Antibody variants against a glutaredoxin domain-containing protein

The target is a glutaredoxin domain-containing protein from Bacillales: MGEALSVVVWSKQGCHYCEEVKQYLKEKEIAYQTVDVTNHDDRRDILEIKYGVRYVPIIEIGRGSVYESVTEVGIPHLEKVLKVYNNKKSRV

The starting antibody Fv, numbered sequentially along each chain, is: VH: QVQLQESGAGLVKPSETLSLTCGVAGGSTGIVLYSWIRQPPGKGLEWIGEISTYGSTIYNPSLKSRVTISVDTSKSQFSLKLSSVTAADTAVYYCARRPYDGESNKQFDYWGQGTLVTVSS VL: DIQMTQSPSILSASVGDRVTITCRASQSIDSNLAWYQQKPGKAPTLVIYDASTLQSGVPSRFSGTESGTEFTLTISSLQPDDFATYYCQQNYNYPFTFGQGTKLEIK

Folding the sequences together gives this model.
Amino acid sequence: MGEALSVVVWSKQGCHYCEEVKQYLKEKEIAYQTVDVTNHDDRRDILEIKYGVRYVPIIEIGRGSVYESVTEVGIPHLEKVLKVYNNKKSRV
Amino acid sequence: QVQLQESGAGLVKPSETLSLTCGVAGGSTGIVLYSWIRQPPGKGLEWIGEISTYGSTIYNPSLKSRVTISVDTSKSQFSLKLSSVTAADTAVYYCARRPYDGESNKQFDYWGQGTLVTVSS
Amino acid sequence: DIQMTQSPSILSASVGDRVTITCRASQSIDSNLAWYQQKPGKAPTLVIYDASTLQSGVPSRFSGTESGTEFTLTISSLQPDDFATYYCQQNYNYPFTFGQGTKLEIK
């Protein structure tokens, strides 16, 4: 059983930079799930505990139980982390 | 600290393109976004759009068809082009900065001094 | 678009007066409201953000409050330096929008 790439995007309604991340992932045909923090201070509390930040977008990327985070806003930062996981399994 | 400075031609003919540059001086320890905001003489403020340091833009829908905002990080500058101008585009044009703290909706903490652009024959 | 309606448009007052400027949003914006001061020929400067938080370097006579969609800037004892035009701005959603301004004049 191969471990598939797992991507989680923490986002909120009305977040342009969150939609930018989602559009980029869609264009790269990378499946992702979202966690919506709109009106959810409890979910922002989780981000603060895990990463020391309360802002979105935050992207978690990993295989199996091991995840890395993209906490810096911007597509270049996302691309940098994705290159670690853009291996032979991710390419045909 | 942070300083913003607008520059460009102060007189533009109708139907031509208004072109301005904002120079940015001073460091930033966080993520920031830059905007153009305008104020017709004796009137209120209108947000034109914003740009990130990597070139992502958001424009006011009222101007989107005529506006282009660009960034040149090698010169620490960003620019505004507004095409097909009319007398209604006469205004003081400001560049401004807002911090990004995880919300797309923060306040403008630094402004340039503004530059008047007059659209006239 | 979220409309911001300021009142009054012009406010005449004397040094030492307590003055209040009101801004109403056309929908809920939570606390995503800033107040700016603008003097003639100058750029706006930030006074209050997040509806009630005083910007660094701004005198403590300035304060902001909110109730529902109504936001208030108060100057507790007006000083000569405070005569200016004041704008509210919502930063809840794009496009960001400003109130039409309140000109605070010497009586």

All structures and binding changes here are computed predictions, not measurements.

The first round makes the swap VH S104F in CDR-H3, and next to the starting design the variant is predicted to bind worse. A small hydroxyl gives way to a large aromatic ring, but neither antibody can be placed reliably on the target, so there are no contacts to explain the drop. The start remains the current lead.

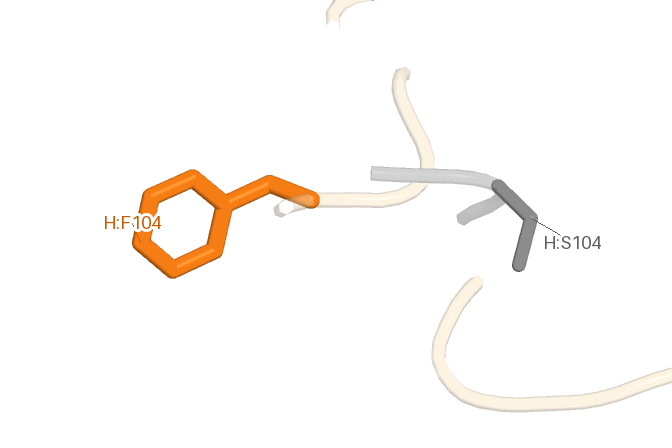
VH S104F, with no target residue near enough to draw; close-ups show the old side chain in gray, the new one in orange and any target residues in blue. Only one of the repeated predictions is pictured each time, with dashes for its possible hydrogen bonds; a bond that most other predictions lack is treated as absent in the text.

Round two tries VH S52I in CDR-H2, which should make binding weaker. Isoleucine adds branched bulk and removes a hydrogen-bonding group. Either could matter, but the binding mode is uncertain before and after. The serine stays.

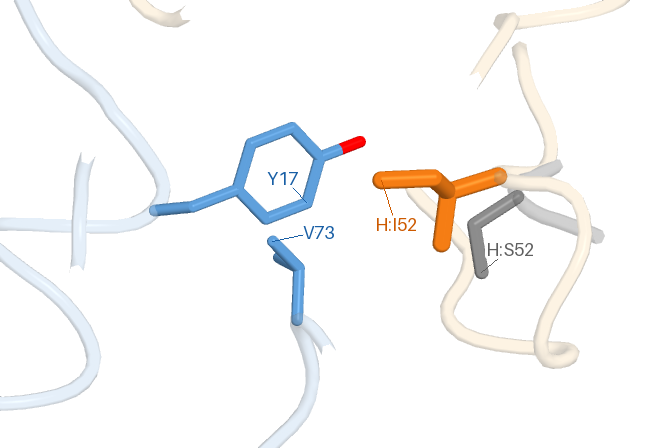
VH S52I with target Y17 and V73.

Given VL D30N in CDR-L1, the third variant is expected to roughly equal the current lead. The swap removes a negative charge while keeping the shape. With no dependable pose for either version, we cannot say whether this residue faces the target, and the swap is not kept.

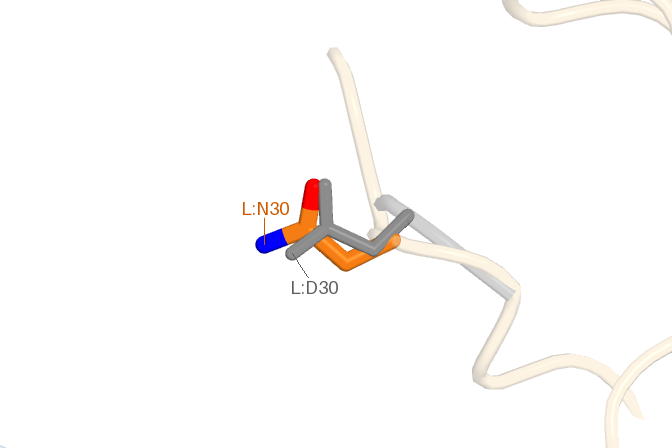
VL D30N, with no target residue close enough to show.

Round four brings VH G102M in CDR-H3, and the variant is predicted to bind about as well as the current lead. Adding a long, flexible hydrophobic side chain leaves the docking as unsettled as before, so the glycine is retained.

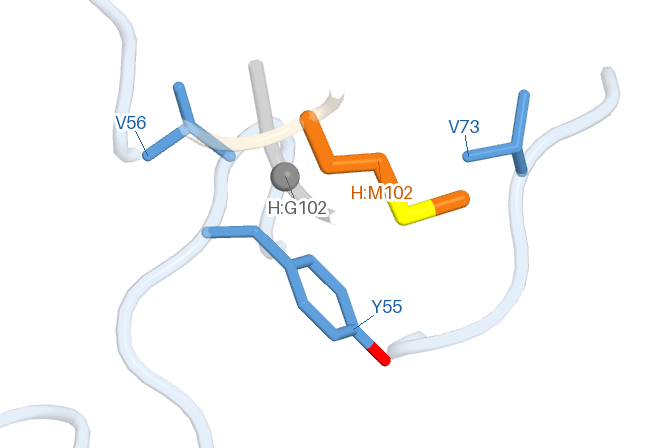
VH G102M with target Y55, V56 and V73.

In round five, VH E103L should weaken binding. Trading a carboxylate for a hydrocarbon might cost a useful charge interaction, though that is a guess while neither complex is well defined. The start is still the current lead.

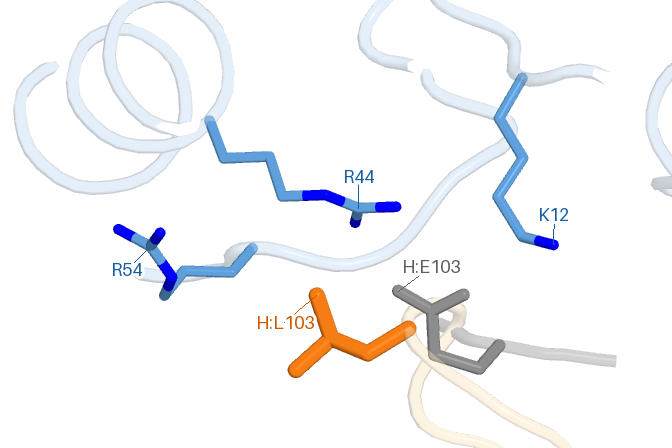
VH E103L with target K12, R44 and R54.

With VH Y54G in CDR-H2, the sixth variant is expected to surpass the current lead by a wide margin. The tyrosine version has no reliable placement, whereas the glycine version settles onto the target, with VH G54 making backbone-to-backbone hydrogen bonds to target V73 and H77. Such bonds need the two main chains to come very close. The likely explanation is that the ring obstructs this approach, while glycine leaves room and allows backbone angles that other residues disfavor. This variant becomes the current lead.

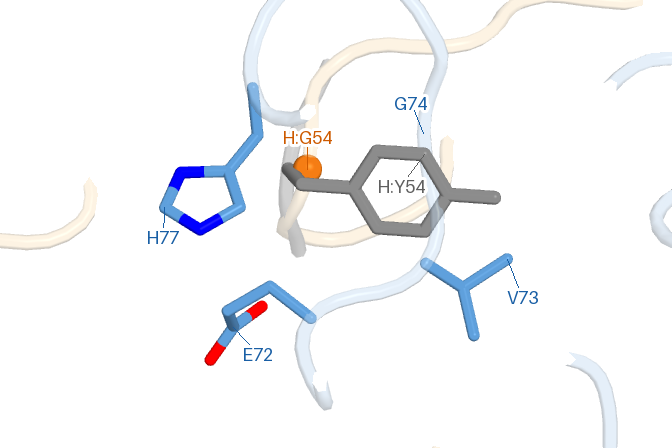
VH Y54G with target E72, V73, G74 and H77.

Round seven makes VH I31S in CDR-H1, and the variant is predicted to bind better than the current lead. Isoleucine and serine both rest against target Y55, so that contact does not require a large hydrophobic group. The new contact is elsewhere, with VH T53 now leaning on target E72. Perhaps the smaller residue lets the neighboring CDR-H2 loop seat more closely. The swap is carried forward alongside VH Y54G.

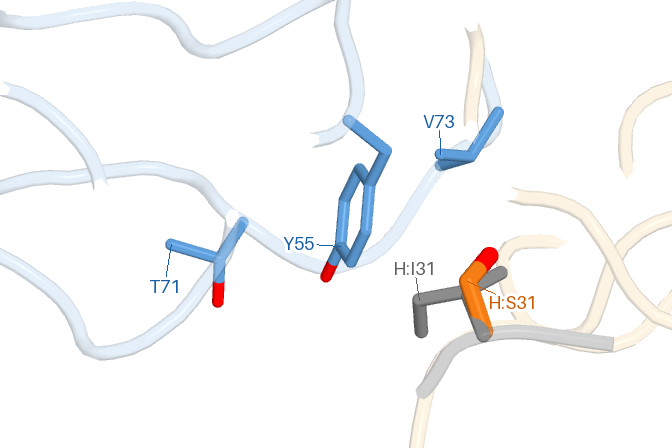
VH I31S with target Y55, T71 and V73.

Round eight combines VH G54V and VH E103A, which should make binding far weaker. In the current lead, VH G54 bonds to the backbone of target V73 and H77, and VH E103 lies against target R44 and forms a salt bridge with it. The variant no longer docks convincingly. Valine plausibly crowds the close backbone approach, as tyrosine may have done, and alanine cannot pair with arginine. The blame cannot be divided between them, and both are dropped.

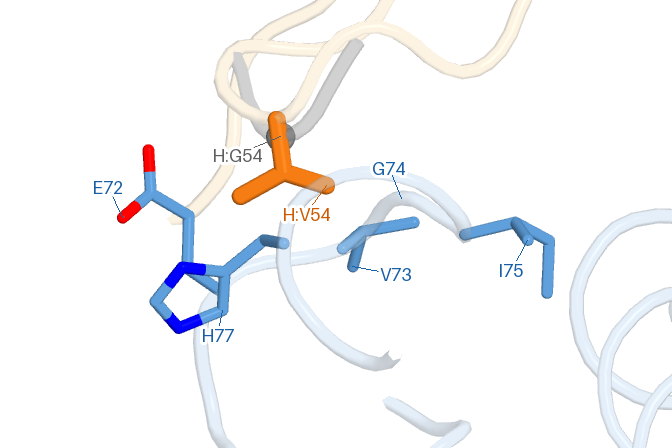
VH G54V with target E72, V73, G74, I75 and H77.

Given VH G102D, the ninth variant is expected to fall short of the current lead. Locally the swap looks attractive. Glycine only grazes target K12, R44, Y55 and V56, whereas aspartate forms salt bridges with the first two and packs against the other two. It also hydrogen-bonds to the backbone of target V56 and, through its own backbone, to target K12. But CDR-H2 loses ground: VH T53 leaves target E72, VH G54 loses its bond to target H77, and VH S56 comes away from target G74. The gain at one loop seems to be outweighed by poorer seating of the other, and the current lead stands.

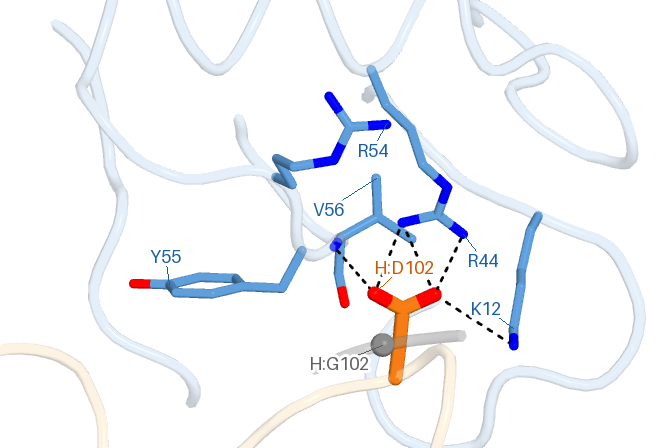
VH G102D with target K12, R44, R54, Y55 and V56.

Round ten pairs VH L33G with VH G102A, and next to the current lead this variant is predicted to bind far worse. Before the swaps, VH L33 in CDR-H1 packs against target Y17 and VH G102 sits lightly on the target surface. Afterwards there is no trustworthy pose. Stripping the leucine from an aromatic partner is a reasonable suspect, but the added methyl in CDR-H3 may contribute too. Neither is kept.

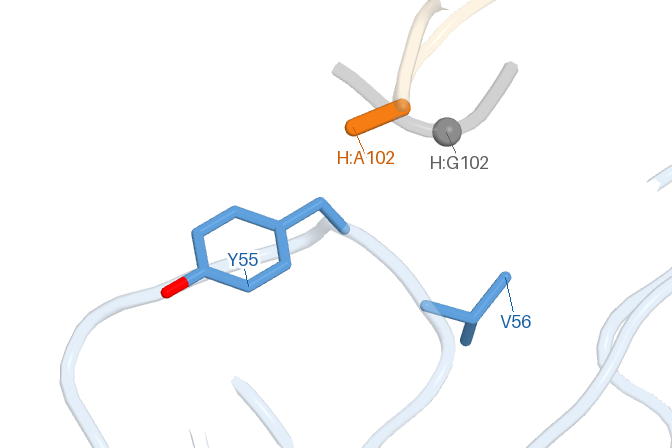
VH G102A with target Y55 and V56.

Adding VH G55T and VH Y100S in round eleven should make binding much weaker. In the current lead, VH Y100 nestles among target Y17, Y55, V56 and V73 and hydrogen-bonds to the backbone of that V56, while VH G55 just brushes target V73, G74 and P76. In the variant the antibody sits differently, and neither new residue holds a consistent contact. Serine probably cannot fill the space the ring occupies, and threonine may crowd the CDR-H2 turn, though this round does not separate the two effects. Both swaps are set aside.

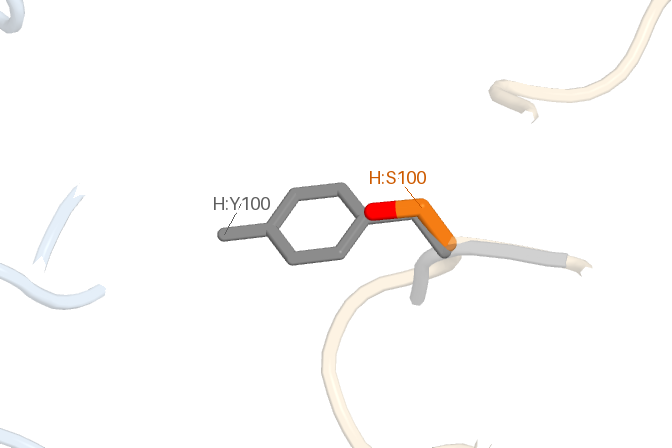
VH Y100S, with no target residue within drawing distance.

With VH G102R, the twelfth variant is expected to fall far short of the current lead. Where glycine makes only glancing contact, arginine packs against target Y55 and V73 and hydrogen-bonds to the target backbone at V56, P57 and T71. Those contacts, however, belong to a different pose. A long, positive side chain is probably unwelcome beside target K12 and R44 in the original arrangement. The swap is discarded.

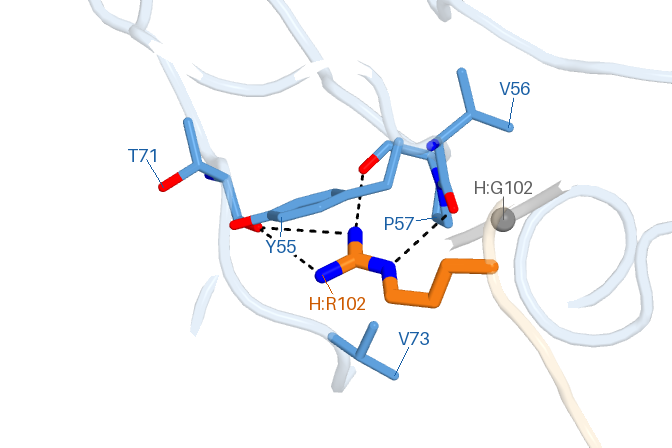
VH G102R with target Y55, V56, P57, T71 and V73.

Round thirteen makes VH S56A, and the variant is predicted to bind far worse than the current lead. The serine fits against target Y17 and G74 and hydrogen-bonds to both target E20 and the backbone of target I75. With alanine the antibody shifts, leaving this residue touching target E20 and bonding through its backbone to target H16. Since only a hydroxyl has been removed, its link between two target helices appears to be important for holding the pose. The serine stays.

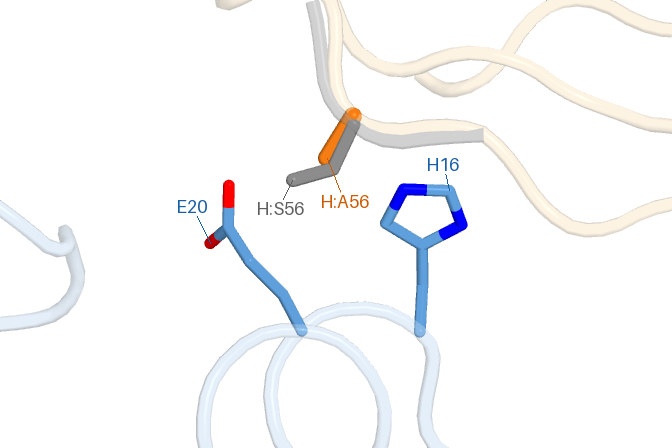
VH S56A with target H16 and E20.

Round fourteen adds VH G102D together with VH Q107P, which should make binding tighter. In place of the light touch of glycine, VH D102 forms a salt bridge with target R44, packs against target Y55 and V56, and bonds to the backbone of the latter, while its own backbone bonds to target K12. VL Y94 loses its contact with target H16, but the CDR-H2 losses of round nine do not recur.

Because the aspartate alone is predicted to hurt this same lead, the proline makes the difference in this pairing. Neither glutamine nor proline at VH 107 keeps a contact with the target, so the effect is presumably indirect, perhaps a restraint on CDR-H3 that lets the aspartate engage without unseating CDR-H2. Whether proline would help by itself is untested. Both swaps enter the current lead.

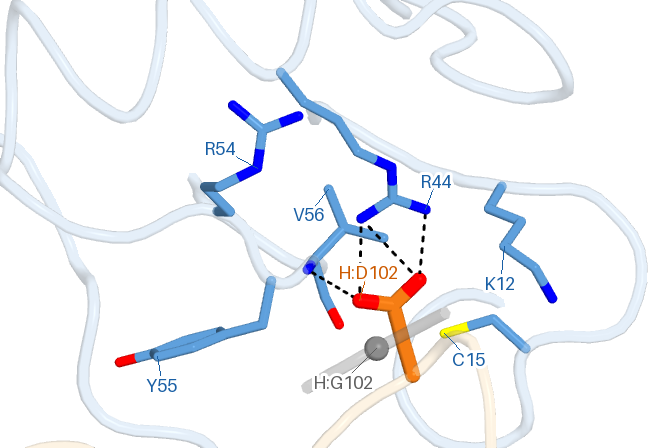
VH G102D with target K12, C15, R44, R54, Y55 and V56.

Given VH S56L and VH I58N, the fifteenth variant is expected to fall well below the current lead, a large loss. Leucine still touches target Y17 but gives up the serine's contact with target G74 and its hydrogen bonds to target E20 and I75. Asparagine finds no lasting partner where isoleucine lay against target H16 and Y17. The changes spread: VH L33 and VH E50 both let go of target Y17, and VH S52 loses its bond to the backbone of target V73. VH S31 gains interactions with target Y55 and V73, apparently too little to compensate. The result fits a need for the hydroxyl at VH 56, although the asparagine may share the blame, and neither swap is kept.

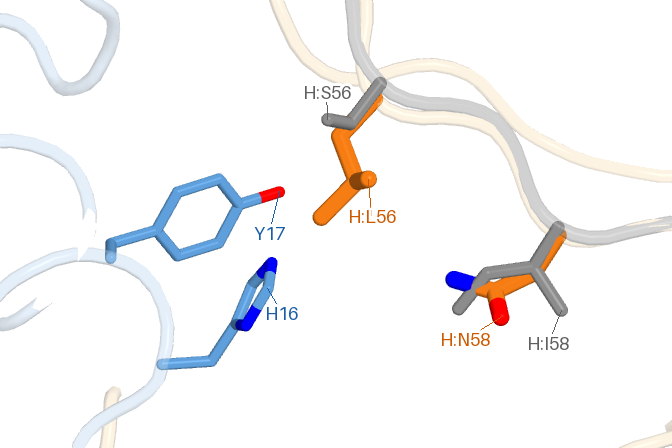
VH S56L and VH I58N with target H16 and Y17.

Round sixteen makes VH I58V and VH E103D, and the variant is predicted to bind about as well as the current lead. Valine keeps the contact with target H16 but no longer reaches target Y17. VH E103, which in this lead rests on target R44 with its charge near the equally negative target D41, becomes an aspartate that packs against target K12 and forms salt bridges with target K12 and R44. Meanwhile VH D102 loses its backbone bond to that lysine. The gains and losses may simply cancel, and the current lead is unchanged.

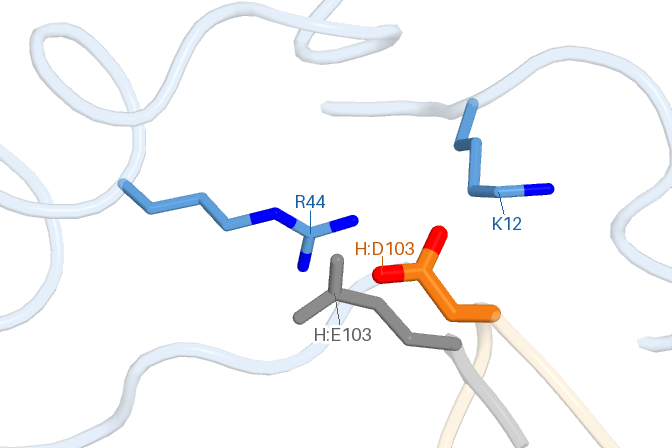
VH E103D with target K12 and R44.

The best design overall is the one from round fourteen, carrying VH I31S, Y54G, G102D and Q107P. It has a confidently modelled interface and is predicted to bind far better than the start.

Its sequence is: VH: QVQLQESGAGLVKPSETLSLTCGVAGGSTGSVLYSWIRQPPGKGLEWIGEISTGGSTIYNPSLKSRVTISVDTSKSQFSLKLSSVTAADTAVYYCARRPYDDESNKPFDYWGQGTLVTVSS VL: DIQMTQSPSILSASVGDRVTITCRASQSIDSNLAWYQQKPGKAPTLVIYDASTLQSGVPSRFSGTESGTEFTLTISSLQPDDFATYYCQQNYNYPFTFGQGTKLEIK

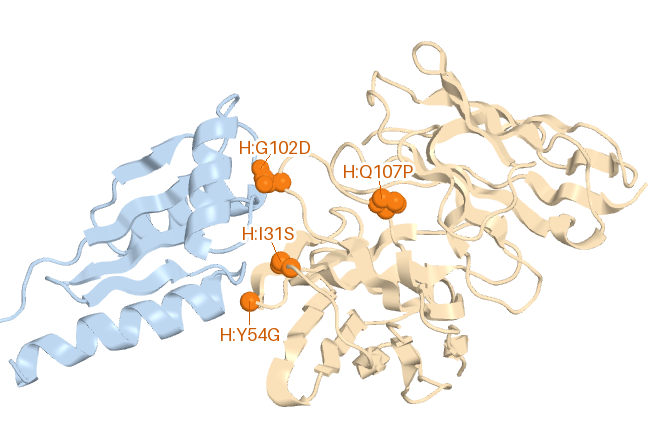
The whole final complex, with the target in pale blue, the antibody in pale orange and the side chains that differ from the start as orange spheres.

Against this target, the predictions favor an interface carried by VH, with a compact, polar CDR-H2 pressed against the target from E72 to H77. That means glycine at VH 54 for the main-chain hydrogen bonds, and small hydroxyl residues around it: VH S52 for the backbone of target V73, VH T53 for target E72, and VH S56 for target E20 and I75. Larger side chains suit the area around target Y17, where VH L33 and I58 supply packing, VH E50 adds a hydrogen bond, and the ring of VH Y100 reaches across to target Y55 and V73. At VH 31, also beside target Y55, serine is preferred to isoleucine.

Near target K12 and R44, the predictions favor acidic residues in CDR-H3. Glutamate or aspartate appears workable at VH 103, while aspartate at VH 102 pays off only in the variant that also has proline at VH 107. They argue against bulk at VH 54, arginine at VH 102 and loss of the serines at VH 52 and 56, and, on the evidence of paired swaps only, against shrinking VH L33 or Y100. They also disfavor extra CDR-H3 contacts that come at the cost of the CDR-H2 fit.